# Designing a minibinder against a bacterial SCP2 domain-containing protein

The target is a bacterial SCP2 domain-containing protein, or possibly one domain of it: MAQMNSIPEEISQFLTQHSGHLDTIPQIINLAFSGERKPEAWHVRIPGKQIVRGFNKAAPVTVMLPHKTWKKLLKKDDNAMWRKALADGQIHIHGDKTATAAFAALFDKNGVAAAAS

The starting binder is: MEKTVDILGIEMTKKQRKNFKKIYLALREWLKEEPDVSESQLELLKRYKKIYDAIKEYEKKEGLQ

Predicted structure:
Amino acid sequence: MAQMNSIPEEISQFLTQHSGHLDTIPQIINLAFSGERKPEAWHVRIPGKQIVRGFNKAAPVTVMLPHKTWKKLLKKDDNAMWRKALADGQIHIHGDKTATAAFAALFDKNGVAAAAS
Amino acid sequence: MEKTVDILGIEMTKKQRKNFKKIYLALREWLKEEPDVSESQLELLKRYKKIYDAIKEYEKKEGLQ
């Protein structure tokens, strides 16, 4: 991928890749990306796919990972790679116990079968 | 099987320690720019700082050999 996408475009891509399972995760999610220059914080409202800069205090879950890792995982679109990044400590999920478990479980699902519903 | 080191009761590989340090430093920067830091975010920062400091102490000890 030679072209740089904006972070909102990347988040939209993530939501599309998991569109069949979005009803299984919290309706407000904080996403925080670390990088070489400075970190970026965003939040997402589901449904509606409202992507807004900054953390939202009402979000029961915050997902933190390097921006480079985020882009690699989006490109591969492979739940096993998401699970490996979690196991390697590249992805941190913080918040309510139920909400964190629900978000993490997204990567245990069979995306093809669920996406058809 | 990757070698782990115990950091405050958490068994961490070298890769996990490296990644944790990066996440902590980013969390600290995110919260500097946040106008309304929640109590939950402050607790997260405190907990992560303890782990970060323990990682740094381990690395100093290993480096000083």
């Amino acid at each position: 991928m030679a072209q740089m996408n904006s972070i909102p475009e990347e988040i939209s891509q993530f939501l599309t890749q998991h569109s069949g399972h979005l009803d299984t995760i919290p309706q407000i999610i904080n996403l925080a990306f670390s990088g070489e220059r400075k970190p970026e914080a965003w939040h997402v409202r589901i449904p509606g796919k409202q992507i807004v800069r900054g953390f939202n205090k009402a979000a029961p879950v915050t997902v933190m990972l390097p921006h480079k890792t985020w882009k690699k995982l989006l490109k591969k679109d492979d739940n096993a790679m998401w699970r490996k990044a979690l196991a390697d400590g590249q992805i941190h999920i913080h918040g309510d116990k139920t909400a964190t478990a629900a978000f993490a479980a997204l990567f245990d699902k069979n995306g093809v079968a669920a996406a058809a519903s | 099987m990757e070698k782990t080191v115990d950091i405050l009761g958490i068994e961490m590989t070298k890769k996990q320690r490296k990644n944790f340090k990066k996440i902590y430093l980013a969390l600290r920067e995110w919260l500097k720019e946040e106008p309304d830091v929640s109590e939950s975010q402050l607790e997260l920062l405190k907990r992560y700082k303890k782990i970060y400091d323990a990682i740094k102490e381990y690395e100093k000890k290993e480096g000083l050999q």

All structures and changes in binding described here are computed predictions rather than measurements.

## 1. What does K to I at position 15 do?

The variant scores above the starting design. The binder's K15, in helix 1, forms a salt bridge with target D88 but also sits near the positive target K84. Isoleucine still packs against D88, and removing the repulsion probably outweighs losing the bridge. This variant becomes the template, the best design so far, on which the next substitution is made.

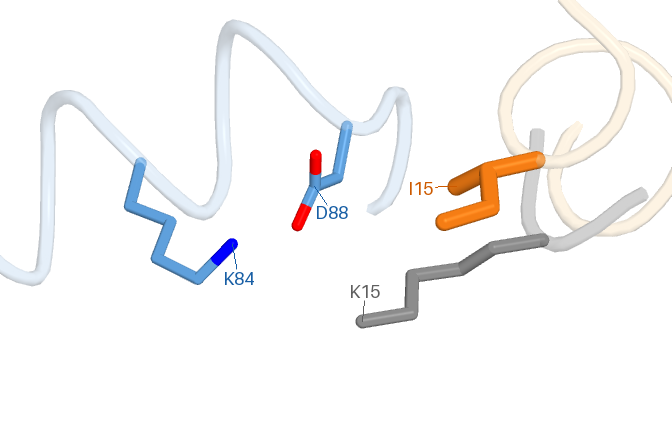
K to I at position 15 near target K84 and D88, with the old side chain gray, the new one orange and target residues blue. The close-ups each come from a single predicted structure, whose polar contacts are dashed; some don't hold up in repeat predictions, and the text doesn't count them.

## 2. How does A to V at position 26 fare?

It scores far below the template. The binder's A26, in helix 1, just grazes target S34 and P39. With valine, no reliable pose emerges, which suggests there is little room for a larger side chain.

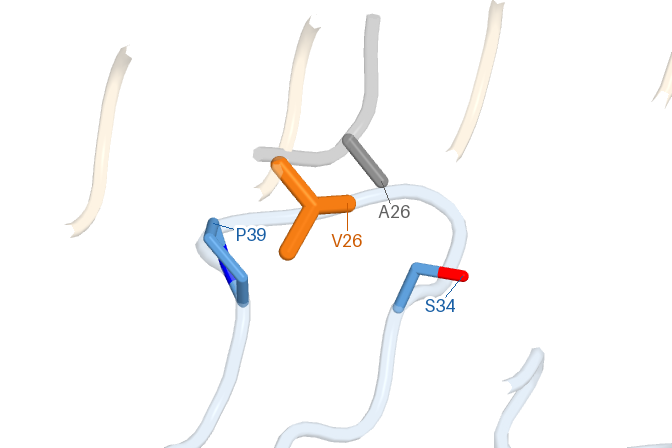
A to V at position 26, beside target S34 and P39.

## 3. What follows from W to F at position 30?

The result is a poorer predicted binder. In the template, this helix 1 tryptophan rests against target P39 and F55. Phenylalanine leaves the pose uncertain, perhaps because its smaller ring covers less of that nonpolar surface.

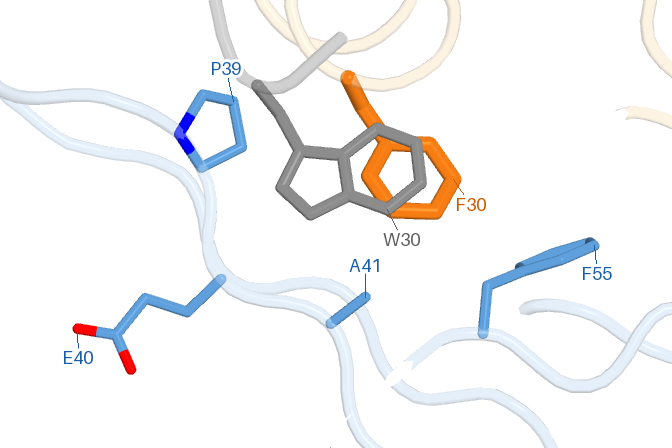
W to F at position 30, with target P39, E40, A41 and F55.

## 4. What about N to E at position 19?

This variant scores far below the template. From helix 1, the binder's N19 hydrogen-bonds to the backbone of target D88 and packs against G89 and Q90. Glutamate yields no dependable pose. It lacks the amide hydrogen-bond donor, and its charge may clash with that of D88.

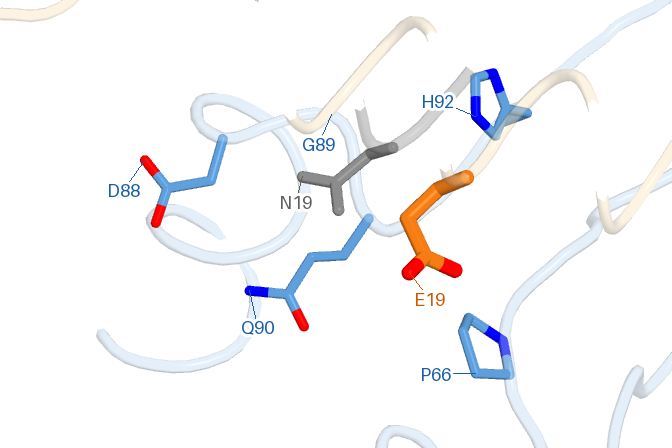
N to E at position 19, with target P66, D88, G89, Q90 and H92.

## 5. Where does W to Y at position 30 lead?

It gives a much poorer predicted binder, with no settled pose. Like phenylalanine, tyrosine offers target P39 and F55 only a single ring. Aromatic character alone seems insufficient to replace the broad indole of tryptophan.

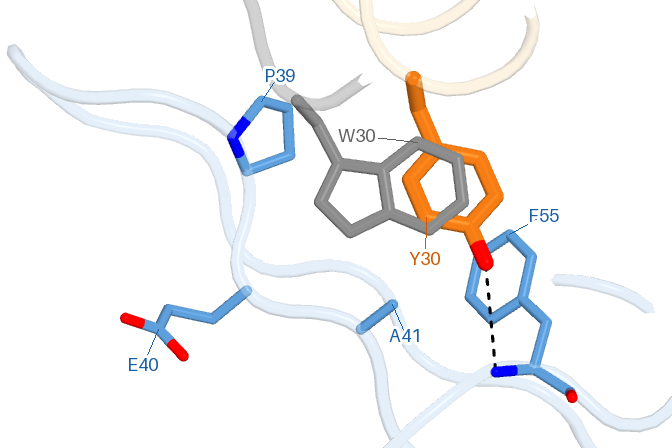
W to Y at position 30, with target P39, E40, A41 and F55.

## 6. How does N to T at position 19 compare?

Threonine scores below the template, and its placement on the target is uncertain. It is neutral, so charge cannot be the whole story here. The hydrogen bond to the backbone of target D88 probably depends on the reach and geometry of asparagine's amide.

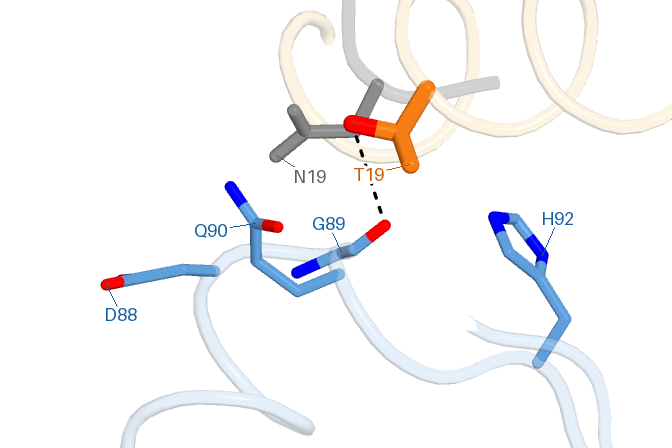
N to T at position 19, with target D88, G89, Q90 and H92.

## 7. What happens with R to N at position 47?

The variant is a poorer predicted binder. In this template, R47 in helix 2 hydrogen-bonds to target H94. Asparagine may be too short to reach, though no pose is trustworthy enough to confirm this.

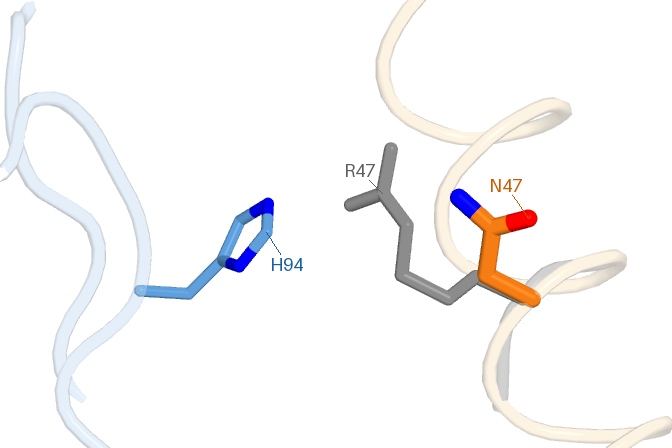
R to N at position 47 near target H94, with the variant laid onto the earlier design's pose.

## 8. What does Q to W at position 41 bring?

It scores below the template. The binder's Q41, in helix 2, only brushes target F55. A large aromatic ring could in principle pack there, but the pose becomes unreliable, and the contacts do not show why.

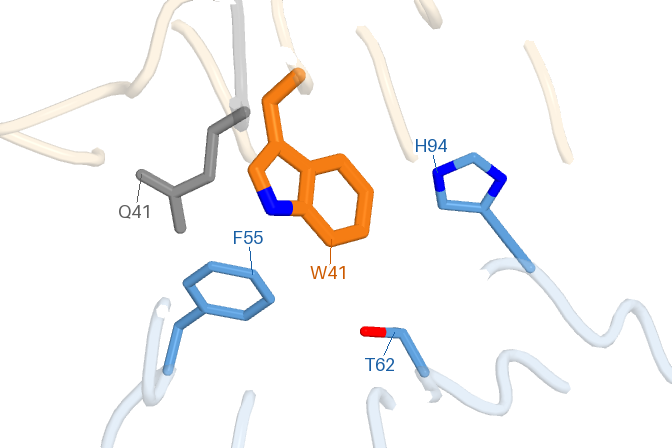
Q to W at position 41, with target F55, T62 and H94.

## 9. What comes of E to M at position 33?

This variant is a far better predicted binder and becomes the template. The binder's E33, in helix 1, forms a salt bridge with target K38, whereas methionine packs against target P39. The binder's loop residue D36 also gains a backbone hydrogen bond to target K57. Nonpolar contact with proline may be worth more than a charge pair that competes with water.

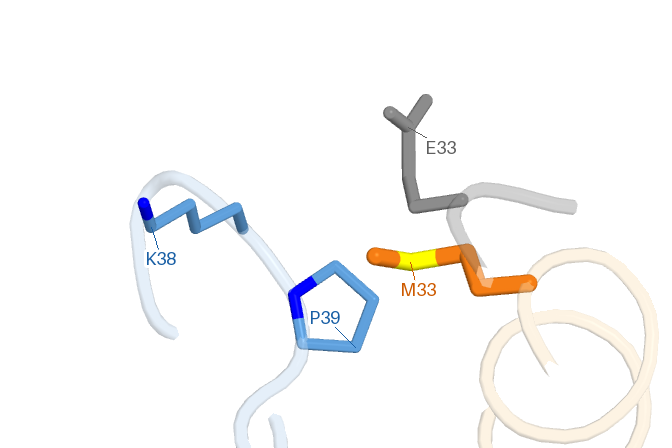
E to M at position 33, beside target K38 and P39.

## 10. How does F to Y at position 20 turn out?

It scores far below the template. Both rings pack against target H92 from helix 1, and the variant even adds contacts, from binder R47 to target H94 and from binder Y48 to target M64. These changes do not explain the drop, although the added hydroxyl may be costly to bury.

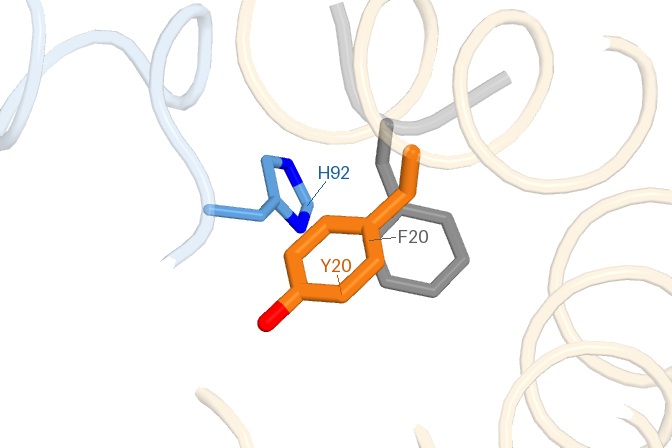
F to Y at position 20, beside target H92.

## 11. What does Q to V at position 41 change?

The outcome is a much poorer predicted binder. Valine trades glutamine's light touch on target F55 for equally faint contact with T62 and H94. Nearby, binder E34 gains packing on target A41, V37 packs on target F55, and S40 makes a backbone hydrogen bond to target H94. The backbone bond from binder D36 to target K57 disappears, so the loop may be seated less favorably.

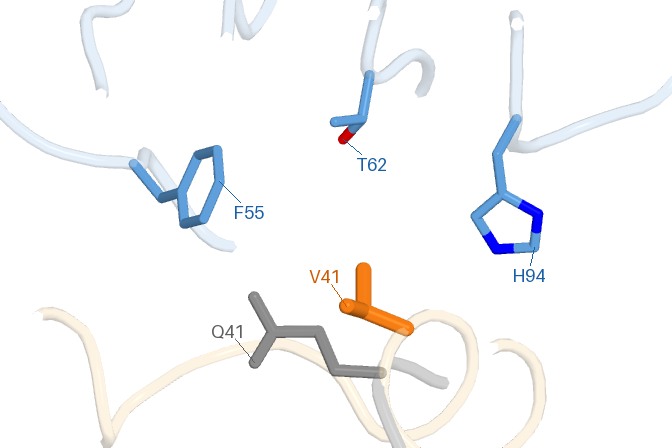
Q to V at position 41, with target F55, T62 and H94.

## 12. And E to D at position 29?

Aspartate scores far below the template and produces no convincing pose. The binder's E29 barely meets target P39, so lost contact explains little. Aspartate keeps the charge but favors helices less, which could unsettle helix 1 next to W30.

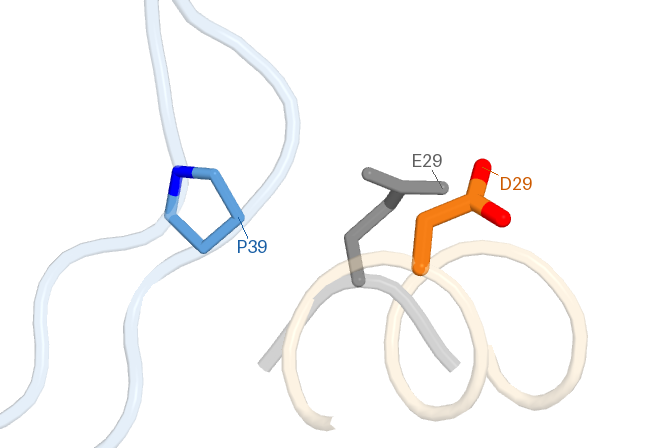
E to D at position 29, beside target P39.

## 13. What is the effect of L to S at position 44?

It makes a much poorer predicted binder. The template's L44 packs against target H94 from helix 2, while the serine variant finds no clear pose. A small polar side chain probably leaves that ring uncovered.

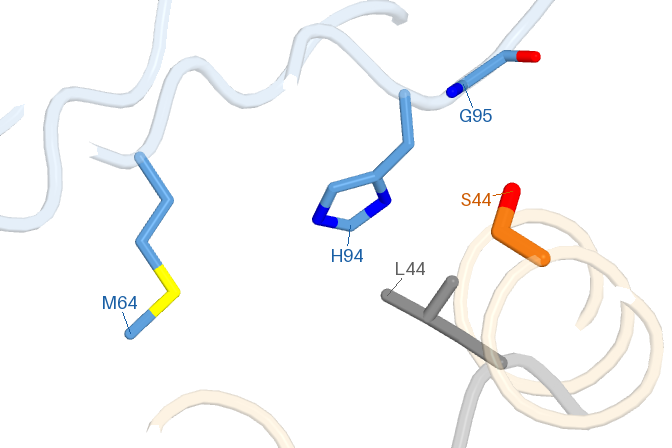
L to S at position 44, with target M64, H94 and G95.

## 14. How does I to M at position 23 perform?

The variant scores above the template and replaces it. Both side chains pack against target M64 and H92 from helix 1, so the differences appear elsewhere. Binder W30 gains a hydrogen bond to the backbone of target E40, while binder Y48 gains packing on target M64 and a hydrogen bond to H94. Flexible, unbranched methionine may let both helices settle more snugly.

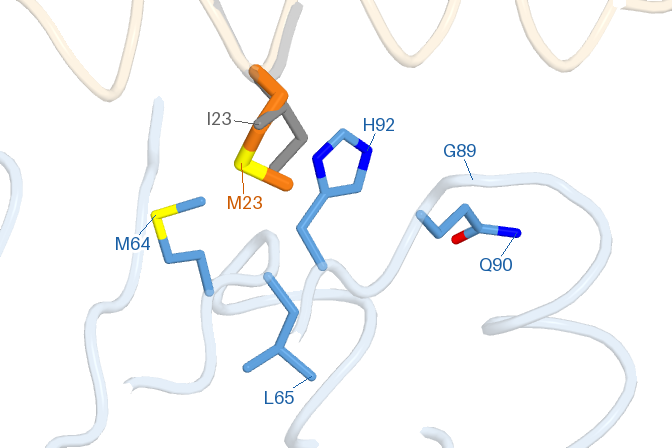
I to M at position 23, with target M64, L65, G89, Q90 and H92.

## 15. Where does R to K at position 47 land?

It scores about level with the template, which stays unchanged. Here the binder's R47 hardly touches target H94, and lysine has no consistent target contact. Unlike asparagine, lysine stays long and positive, which may be enough, though the two were tried on different templates.

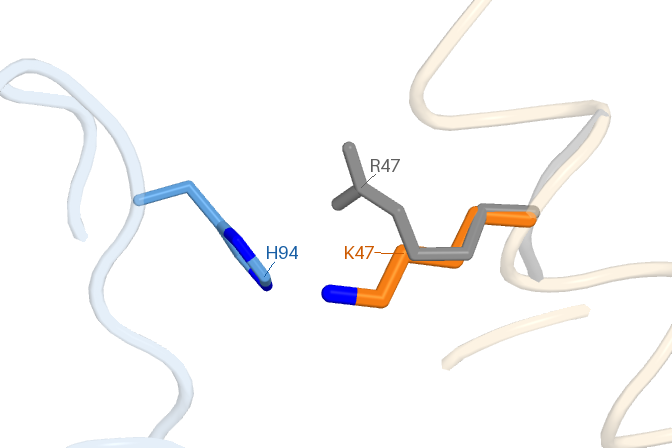
R to K at position 47, near target H94.

## 16. What does N to E at position 19 do on this template?

It scores far below the template. Glutamate gives up asparagine's contacts with target D88 and G89 and merely grazes P66. Binder Q16 switches its hydrogen bond from the backbone of target A87 to that of D88, and binder M23 gains packing on target L65. Further along, binder W30 loses its bond to the backbone of target F33, and M33 leaves target P39. Asparagine thus appears to help position the whole helix.

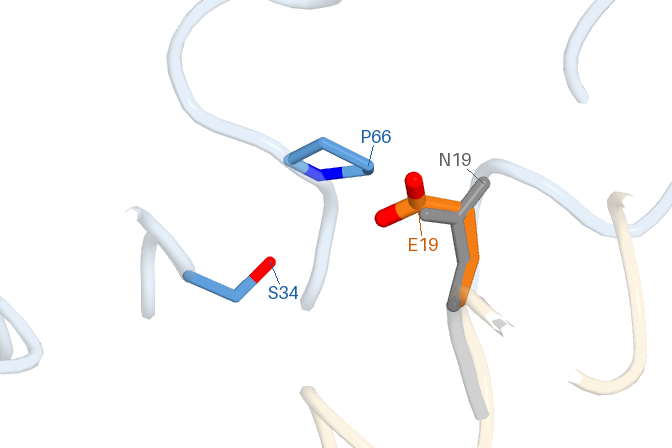
N to E at position 19 with target S34 and P66, the old binder laid onto the new pose.

## 17. What results from A to Y at position 26?

This variant is a far poorer predicted binder. Where alanine skims target S34, tyrosine packs against F33 and S34. Binder W30 loses its packing on both and its hydrogen bond to the F33 backbone. New contacts, from W30 to target A41 and from binder Q41 to target F55, evidently do not compensate. As with valine, extra bulk seems to be the problem, here crowding the tryptophan aside.

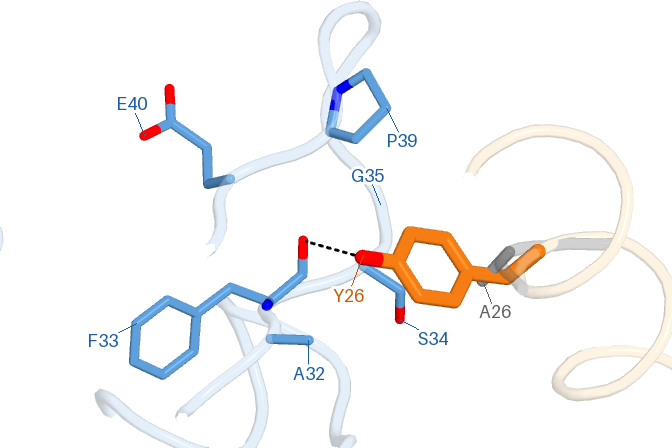
A to Y at position 26, with target A32, F33, S34, G35, P39 and E40.

## 18. How does Q to V at position 41 fare on this template?

Valine scores far below the template. It grazes target H94 instead of F55. Binder W30 loses its hydrogen bond to the backbone of target E40, and binder Y48 comes off target M64. Glutamine makes little contact itself, so it may matter indirectly, by preserving the fit of other residues.

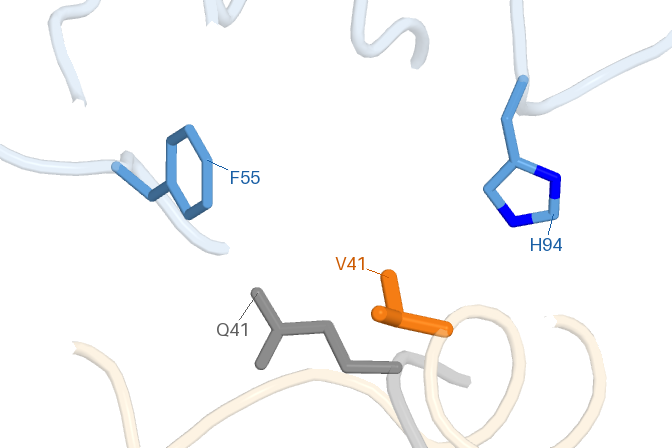
Q to V at position 41, with target F55 and H94.

## What this target wants from a binder

The best design is variant 14, which carries K to I at position 15, E to M at position 33 and I to M at position 23. It is a far better predicted binder than the starting design, and its interface is modelled with confidence.

Its sequence is: MEKTVDILGIEMTKIQRKNFKKMYLALREWLKMEPDVSESQLELLKRYKKIYDAIKEYEKKEGLQ

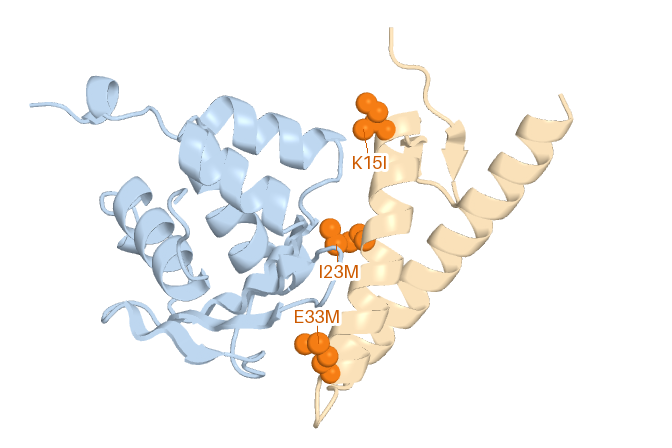
The final complex, with the target pale blue, the binder pale orange and side chains that differ from the start as orange spheres.

The predictions favor tryptophan at binder position 30. It packs against target A32, F33, S34, P39, F55 and M64 and hydrogen-bonds to the backbones of F33 and E40. Beside it, they favor a small alanine at 26, glutamate at 29 and methionine at 33, the last two resting on target P39.

Against target M64, H92 and H94, the preferred binder surface is largely nonpolar, with phenylalanine at 20, methionine at 23 and leucine at 44. Binder Y48 adds packing and hydrogen bonds to both histidines, although no variant tests it.

Near target A87 and D88, the predictions favor neutral side chains: isoleucine over lysine at 15, and asparagine at 19 to bond with the target backbone, as the untested Q16 also does. The binder's loop, likewise untested, meets target F55 through E34 and K57 through D36 and S38. Position 47 accepts arginine or lysine.

The predictions disfavor smaller rings at 30, bulk at 26, a hydroxyl on the ring at 20, glutamate or threonine at 19, and shorter side chains such as aspartate at 29, serine at 44 and asparagine at 47. They also favor keeping glutamine at 41 over valine or tryptophan, even though it scarcely touches the target.